The target was a bacterial ArsC family transcriptional regulator.

Target sequence: MLFICYPKCTTCQKARKWLEEHKMQYTERNIATNNPTYEELKTWHEKSGLPLKRFFNTSGMIYREMQLKDKLPSMSEEEQLKLLATDGMLVKRPILITEDKVLVGFKEADWDTLERSLQG

Starting minibinder sequence: GGLELMRKRAILREAERILEKHKRLAKGNERELRRKFGDNPRKVELVRKAMMEEMEIFTKAVLADPTESVLEEARNDLEEVFMEVRELINQ

Modelled complex:
């Protein structure tokens, strides 16, 4: 599985600890220095089943500076995907990509549910 | 009474402790922002508002649903804002 994270982020550190404690095999990718591409984000969004706005780091300074809370409702999904692809710091982290699922953000209950589905 | 009420009260006490810590951090961060970005008061205000707004979001989220899961998520978001402010100050 692929673990997209920002190493300095405490949420990402908590997620990494979860992966290690549960003995998951994963490849780690730095969201800031190796940011997601347009095609990756499009694929991950479709696989996730989540609204595209869940992929935005709404707590981020760049999100606030760009006034995206007010602008996103008038943007198409293609425009939003292109925007997310411009800067990894716009993207919500961590992201966990498996064969069947994409999880956005770290929520222990959701990650526990994913683990159970992999073992069954 | 009850065990559920005690758990909610413990969560709210923890949330208050986290909020008070971040209020103190915000005051210190604001002083450092003004020293570093004194010639750009619009930037200082934007960053100051980000900290204040996220503390408000944290408080509202936990008060609306005082559970471990909500506290964890709200704390993570709050800590991310303050981490980014520290990175900006330290550049």
């Amino acid at each position: 599985m692929l673990f997209i994270c920002y190493p300095k982020c405490t949420t990402c550190q908590k997620a990494r600890k979860w992966l290690e404690e549960h003995k998951m095999q994963y490849t780690e990718r730095n969201i800031a220095t190796n940011n997601p591409t347009y095609e990756e984000l499009k694929t991950w969004h479709e696989k996730s089943g989540l609204p595209l706005k869940r992929f935005f780091n709404t707590s981020g300074m760049i999100y606030r500076e760009m006034q995206l809370k007010d602008k996103l409702p008038s943007m198409s999904e293609e425009e939003q995907l292109k925007l997310l692809a411009t800067d990894g710091m716009l993207v919500k982290r961590p992201i966990l990509i498996t064969e069947d699922k994409v999880l956005v953000g770290f929520k222990e209950a959701d990650w526990d549910t994913l683990e159970r589905s992999l073992q069954g | 009474g009850g065990l559920e009420l005690m758990r909610k009260r413990a969560i709210l006490r923890e949330a208050e402790r986290i909020l008070e810590k971040h209020k103190r951090l915000a005051k210190g961060n604001e002083r450092e922002l003004r020293r570093k970005f004194g010639d750009n008061p619009r930037k200082v205000e934007l960053v100051r508002k980000a900290m204040m707004e996220e503390m408000e979001i944290f408080t509202k989220a936990v008060l609306a649903d005082p559970t471990e899961s909500v506290l964890e998520e709200a704390r993570n978001d709050l800590e991310e804002v303050f981490m980014e402010v520290r990175e900006l100050i330290n550049q």

All structures and changes in binding were predicted computationally, and none was measured experimentally.

## Mutant 1: K43Y

K43Y was predicted to be strongly deleterious relative to the starting design, which remained the reference. Lys43, in binder helix 2, had formed a salt bridge with target Glu65. Tyrosine lacks the charge for that pairing, but the mutant could not be placed reliably on the target, so this explanation is tentative.

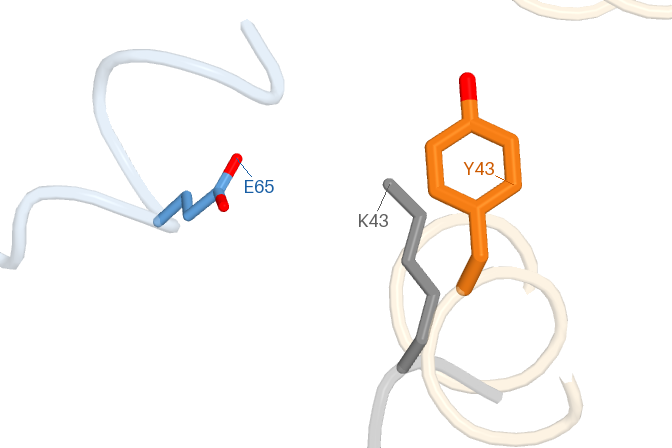
K43Y and target Glu65, with the old side chain in gray, the new one in orange and the target in blue. Only one of the repeated predictions is pictured each time, with dashes for its possible hydrogen bonds; the description keeps to bonds found in a majority of the models.

## Mutant 2: D77E

The helix 3 swap D77E left computed binding essentially unchanged and was not kept. Both aspartate and the longer glutamate formed a salt bridge with target Lys92. Glutamate added a hydrogen bond to target Ser59, without evident benefit.

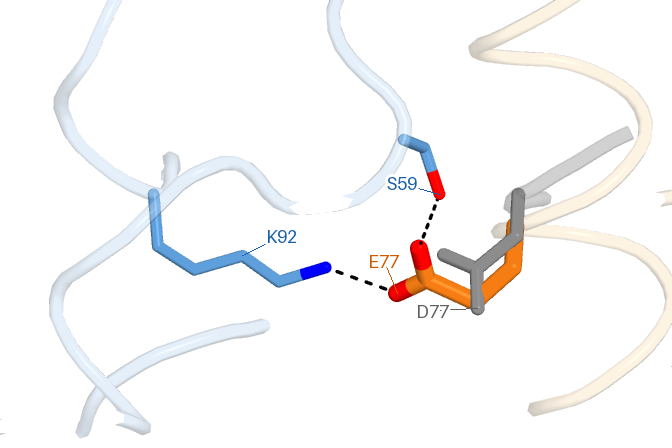
D77E with target Ser59 and Lys92.

## Mutant 3: E80N

Predicted affinity was higher with E80N, and this mutant became the reference. Glu80 in binder helix 3 had formed a salt bridge with target Arg93, whereas asparagine hydrogen-bonded to target Asn57, Ser59 and Arg93. A short amide that both donates and accepts hydrogen bonds probably suited these polar loop residues better. Elsewhere, binder Leu46 gained contact with target Met61, and binder Arg75 came near the similarly charged target Lys14.

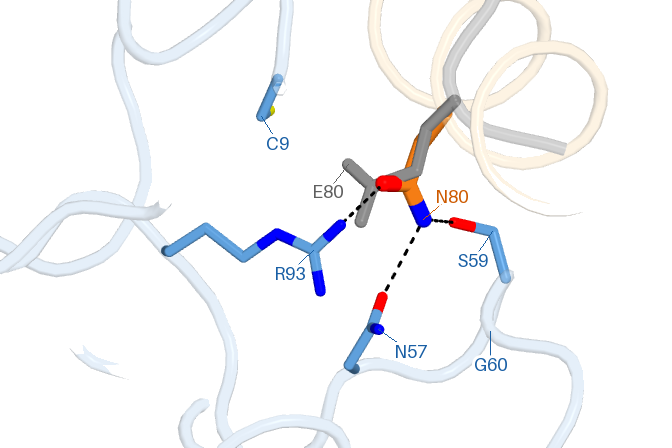
E80N with target residues including Asn57, Ser59 and Arg93.

## Mutant 4: N76D

N76D was predicted to be neutral and was set aside. This helix 3 position still lay against target Thr11, but its hydrogen bond to target Lys14 became a salt bridge, and its bond to the target Phe106 backbone disappeared. Among other changes, binder Glu79 lost its own salt bridge to target Lys14, so gains and losses may have cancelled.

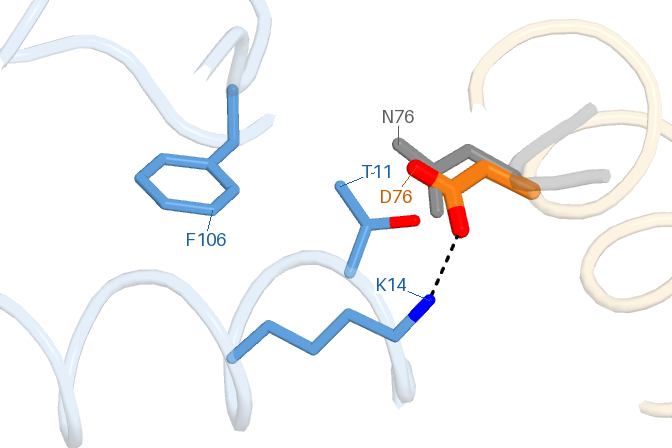
N76D with target Thr11, Lys14 and Phe106.

## Mutant 5: E54H

Computed binding fell sharply with E54H, and the reference stood. Glu54 in binder helix 2 had only grazed target Ser59 and Arg64. Histidine rested against Ser59, while binder Leu46 gained contact with Arg64. These contacts do not explain so large a drop.

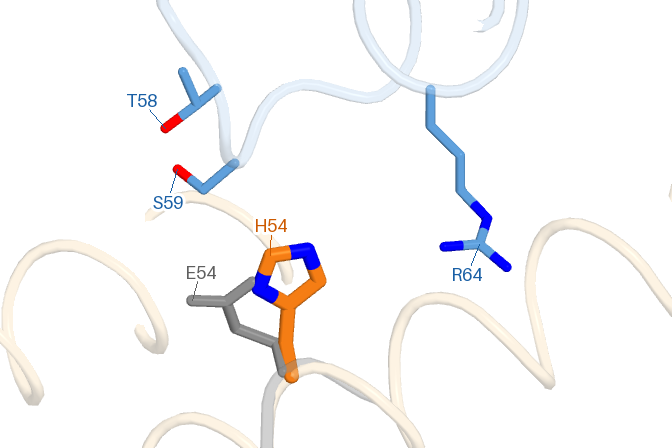
E54H with target Thr58, Ser59 and Arg64.

## Mutant 6: M83H

The M83H mutant was far less likely to bind, by the model, and was discarded. Met83 in binder helix 3 had nestled against target Tyr6 and Cys9, and no dependable arrangement emerged with histidine. A rigid, polar ring may fit this loop less well than a flexible, nonpolar chain.

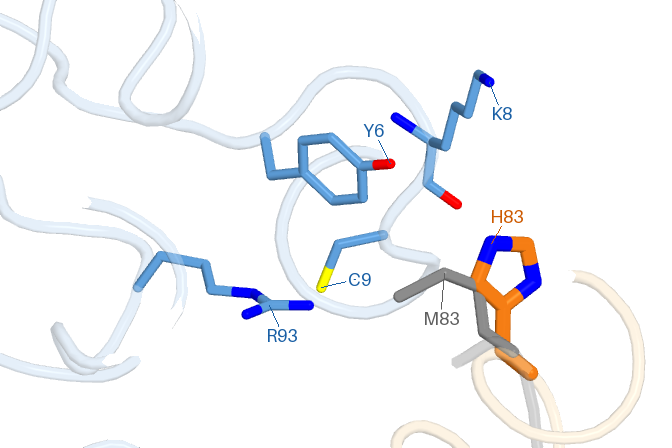
M83H with target Tyr6, Lys8, Cys9 and Arg93.

## Mutant 7: S69V

S69V was disfavored by the calculation and was not retained. Ser69 in binder helix 3 had hydrogen-bonded to target Lys107, whereas valine made no consistent contact with the target. Removal of the hydroxyl group was a plausible cause.

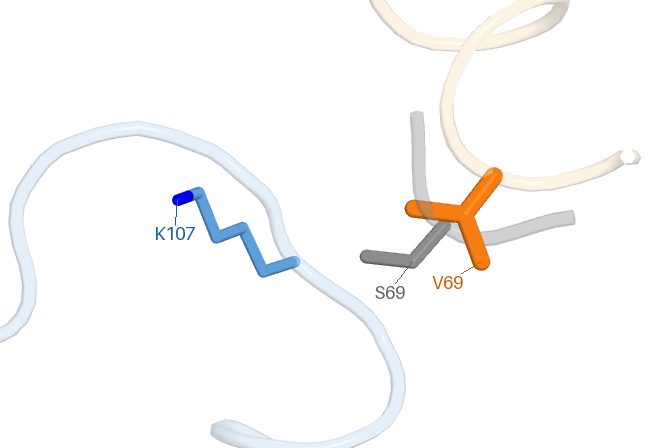
S69V with target Lys107.

## Mutant 8: V81L

V81L was predicted to be beneficial, making E80N+V81L the reference. Val81 in binder helix 3 had touched target Ser59, while the longer leucine reached target Met61, probably a better partner for a hydrophobic side chain. Binder Glu54 and Asp77 also settled against target Ser59, the latter adding a backbone hydrogen bond.

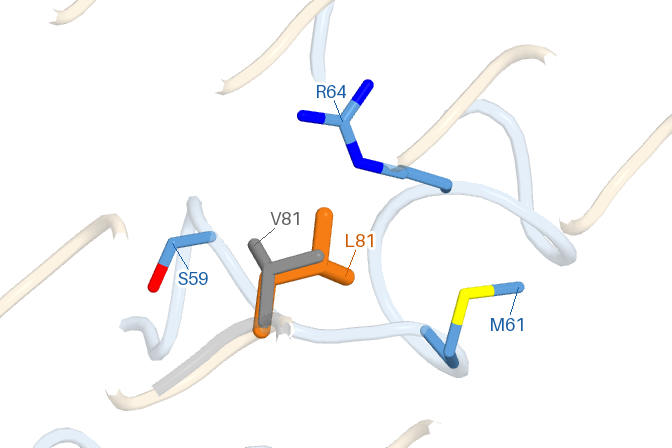
V81L with target Ser59, Met61 and Arg64.

## Mutant 9: L46F

Computed binding went up with L46F, and the reference became E80N+V81L+L46F. Leu46 in binder helix 2 had lain against target Met61 and Glu65. Phenylalanine kept these contacts and added target Arg64, suggesting that its broad ring covered this target helix more fully. Binder Glu87 also gained packing against target Lys8.

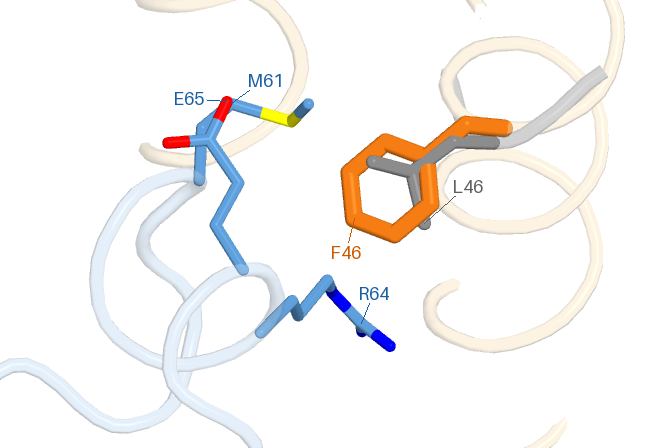
L46F with target Met61, Arg64 and Glu65.

## Mutant 10: E72Q

E72Q made no appreciable difference to predicted affinity and was not adopted. Glutamine preserved the hydrogen bond from this helix 3 position to the backbone of target Glu108 and removed a close pairing of negative charges. That repulsion had apparently cost little.

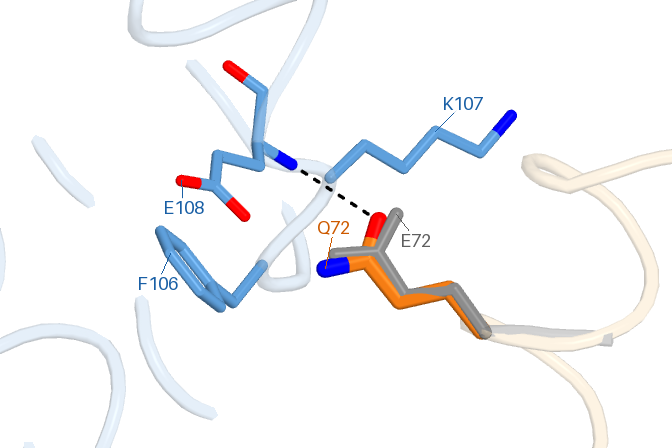
E72Q with target Phe106, Lys107 and Glu108.

## Mutant 11: E54D

Predicted affinity was lower with E54D, so the swap was dropped. In this reference, binder Glu54 lay against target Ser59 and formed a salt bridge with target Arg64. The shorter aspartate kept only the salt bridge, suggesting that reach mattered and charge alone was insufficient.

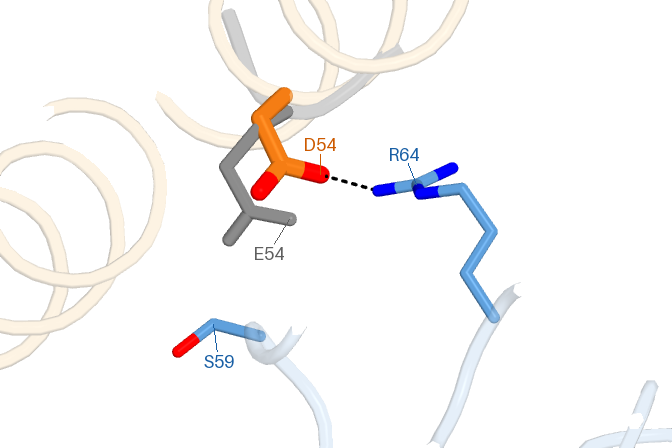
E54D with target Ser59 and Arg64.

## Mutant 12: E87K

The calculation disfavored E87K, leaving the reference unchanged. Glu87 in binder helix 3 had rested against target Tyr6 and Lys8, with a hydrogen bond to the former and a salt bridge to the latter. Lysine retained only the packing against Tyr6, and its positive charge may have been repelled by target Lys8.

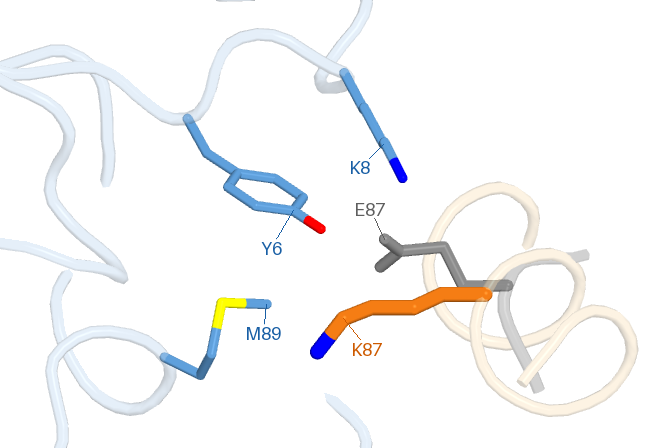
E87K with target Tyr6, Lys8 and Met89.

## Mutant 13: E87W

E87W was neutral in the prediction and was not carried forward. Tryptophan gave up the polar bonds of glutamate but lay across target Tyr6, Lys8 and Met89. Binder Met83 lost contact with target Tyr6 and Lys8, and binder Glu79 lost its hydrogen bond to target Thr10. Packing by the large ring may have offset these losses.

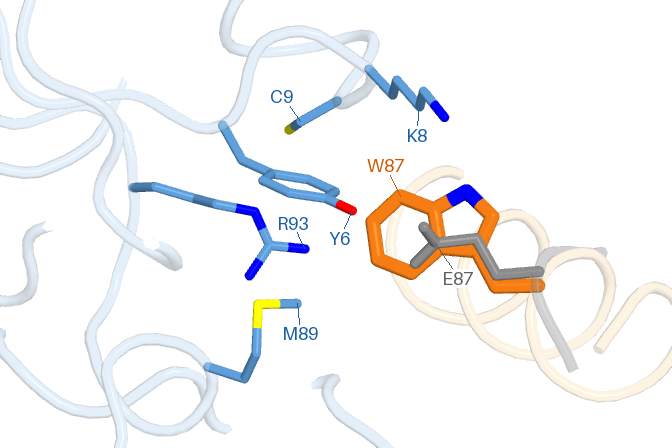
E87W with target residues including Tyr6, Lys8 and Met89.

## Mutant 14: E54Q

By the model, the E54Q mutant was about as likely to bind as the reference, which was retained. Glutamine stayed against target Ser59 and replaced the salt bridge to target Arg64 with a hydrogen bond, while binder Glu87 lost its packing against target Lys8. Taken with E54D, this suggested that length mattered more than charge here.

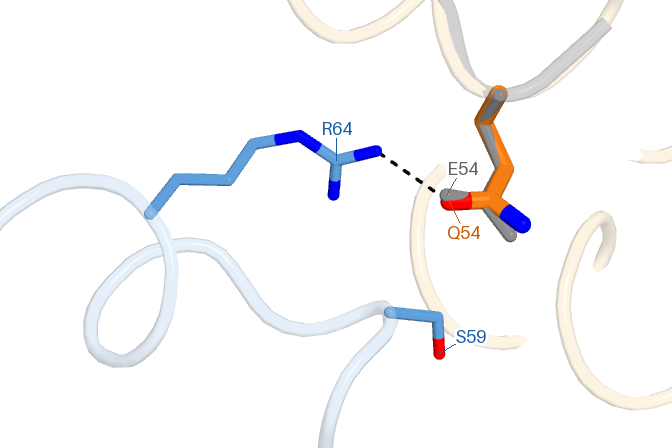
E54Q with target Ser59 and Arg64.

## Mutant 15: E84N

E84N lowered predicted affinity greatly and was rejected. Glu84 in binder helix 3 had touched target Gly60, hydrogen-bonded to target Asn57 and the Met61 backbone, and formed a salt bridge with target Arg93. Asparagine made only glancing contacts, probably because a shorter, uncharged side chain could not sustain this network. Binder Asp77 and Glu87 also lost some packing.

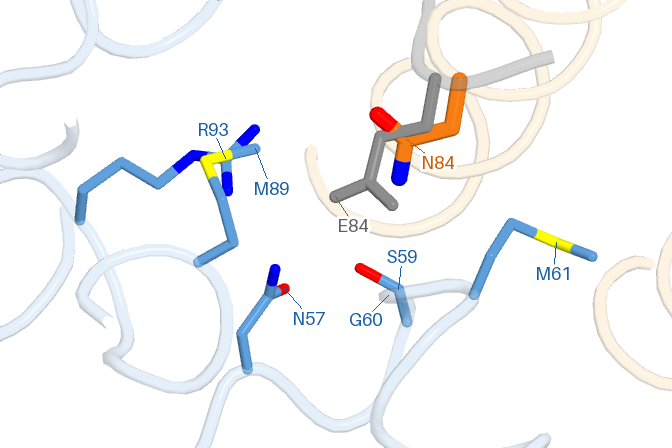
E84N with target residues including Asn57, Gly60, Met61 and Arg93.

## Mutant 16: V47T

Computed binding held steady with V47T, which was not kept. Val47 in binder helix 2 had only brushed target Met61. The similarly sized threonine made fuller contact with it, to no apparent advantage.

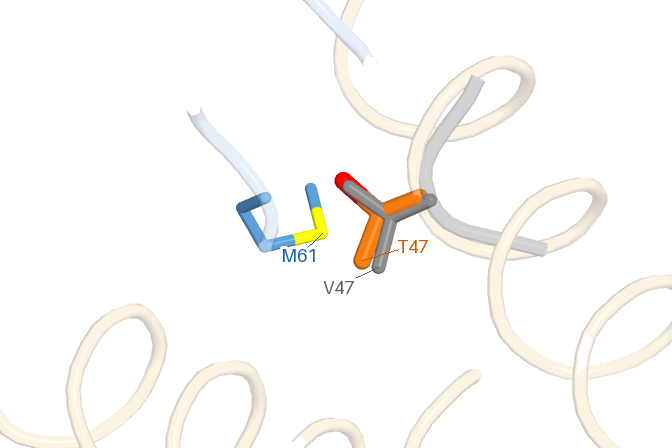
V47T with target Met61.

## Mutant 17: E73V

The calculation neither favored nor disfavored E73V, and the reference stood. Glu73 in binder helix 3 had both leaned on target Lys107 and formed a salt bridge with it. Valine kept only the packing, suggesting that the charge pair was dispensable.

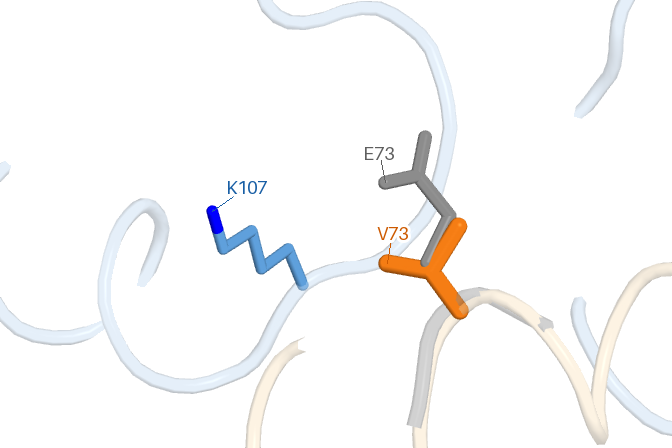
E73V with target Lys107.

## Mutant 18: E84V

E84V was predicted to be highly deleterious and was discarded. Valine touched target Met61 but lost the glutamate's bonds to target Asn57, Arg93 and the Met61 backbone, and binder Asp77 and Glu87 again lost packing. As with E84N, loss of the polar network was the likely cause.

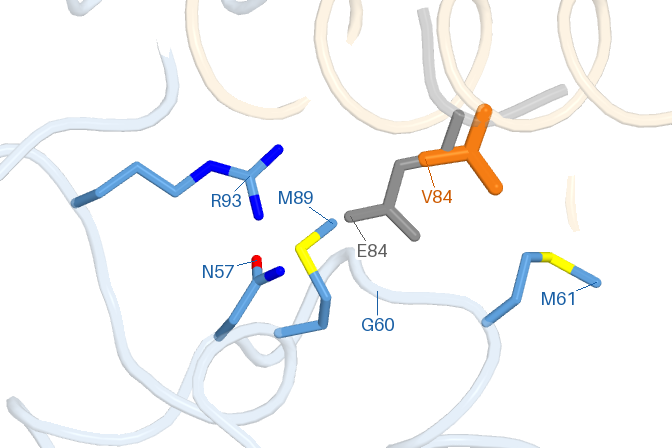
E84V with target residues including Asn57, Gly60, Met61 and Arg93.

## Final design and target preferences

The best design overall was E80N+V81L+L46F, with a confidently modelled interface and much higher predicted affinity than the starting design.

Final sequence: GGLELMRKRAILREAERILEKHKRLAKGNERELRRKFGDNPRKVEFVRKAMMEEMEIFTKAVLADPTESVLEEARNDLENLFMEVRELINQ

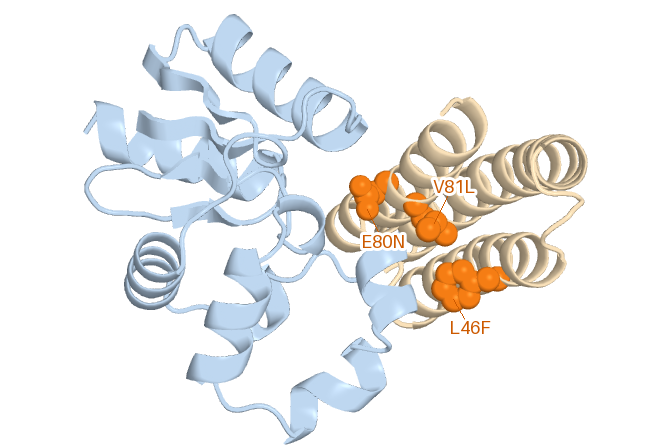
The final complex, with the target in pale blue, the binder in pale orange and the side chains changed by E80N+V81L+L46F as orange spheres.

The predictions favored a binder that meets the target's polar loop residues Asn57, Ser59 and Arg93 with an amide, Asn80, and a long acidic side chain, Glu84. Around target Met61, they favored larger hydrophobic residues, namely binder Phe46 and Leu81. Binder position 54 did best with glutamate or glutamine, long enough to span target Ser59 and Arg64. Binder Lys43, Ser69 and Met83 were each preferred to the single alternative tried, which points to a positive charge near target Glu65, a hydroxyl near target Lys107 and a flexible nonpolar chain against target Tyr6 and Cys9.

The swaps tested at binder positions 47, 72, 73, 76 and 77 were tolerated without predicted gain, as was tryptophan at 87. The calculations argued most strongly against short, uncharged side chains at binder position 84, histidine at 54 or 83, and tyrosine at 43. They also disfavored aspartate at 54, valine at 69, and a positive charge at 87 beside target Lys8.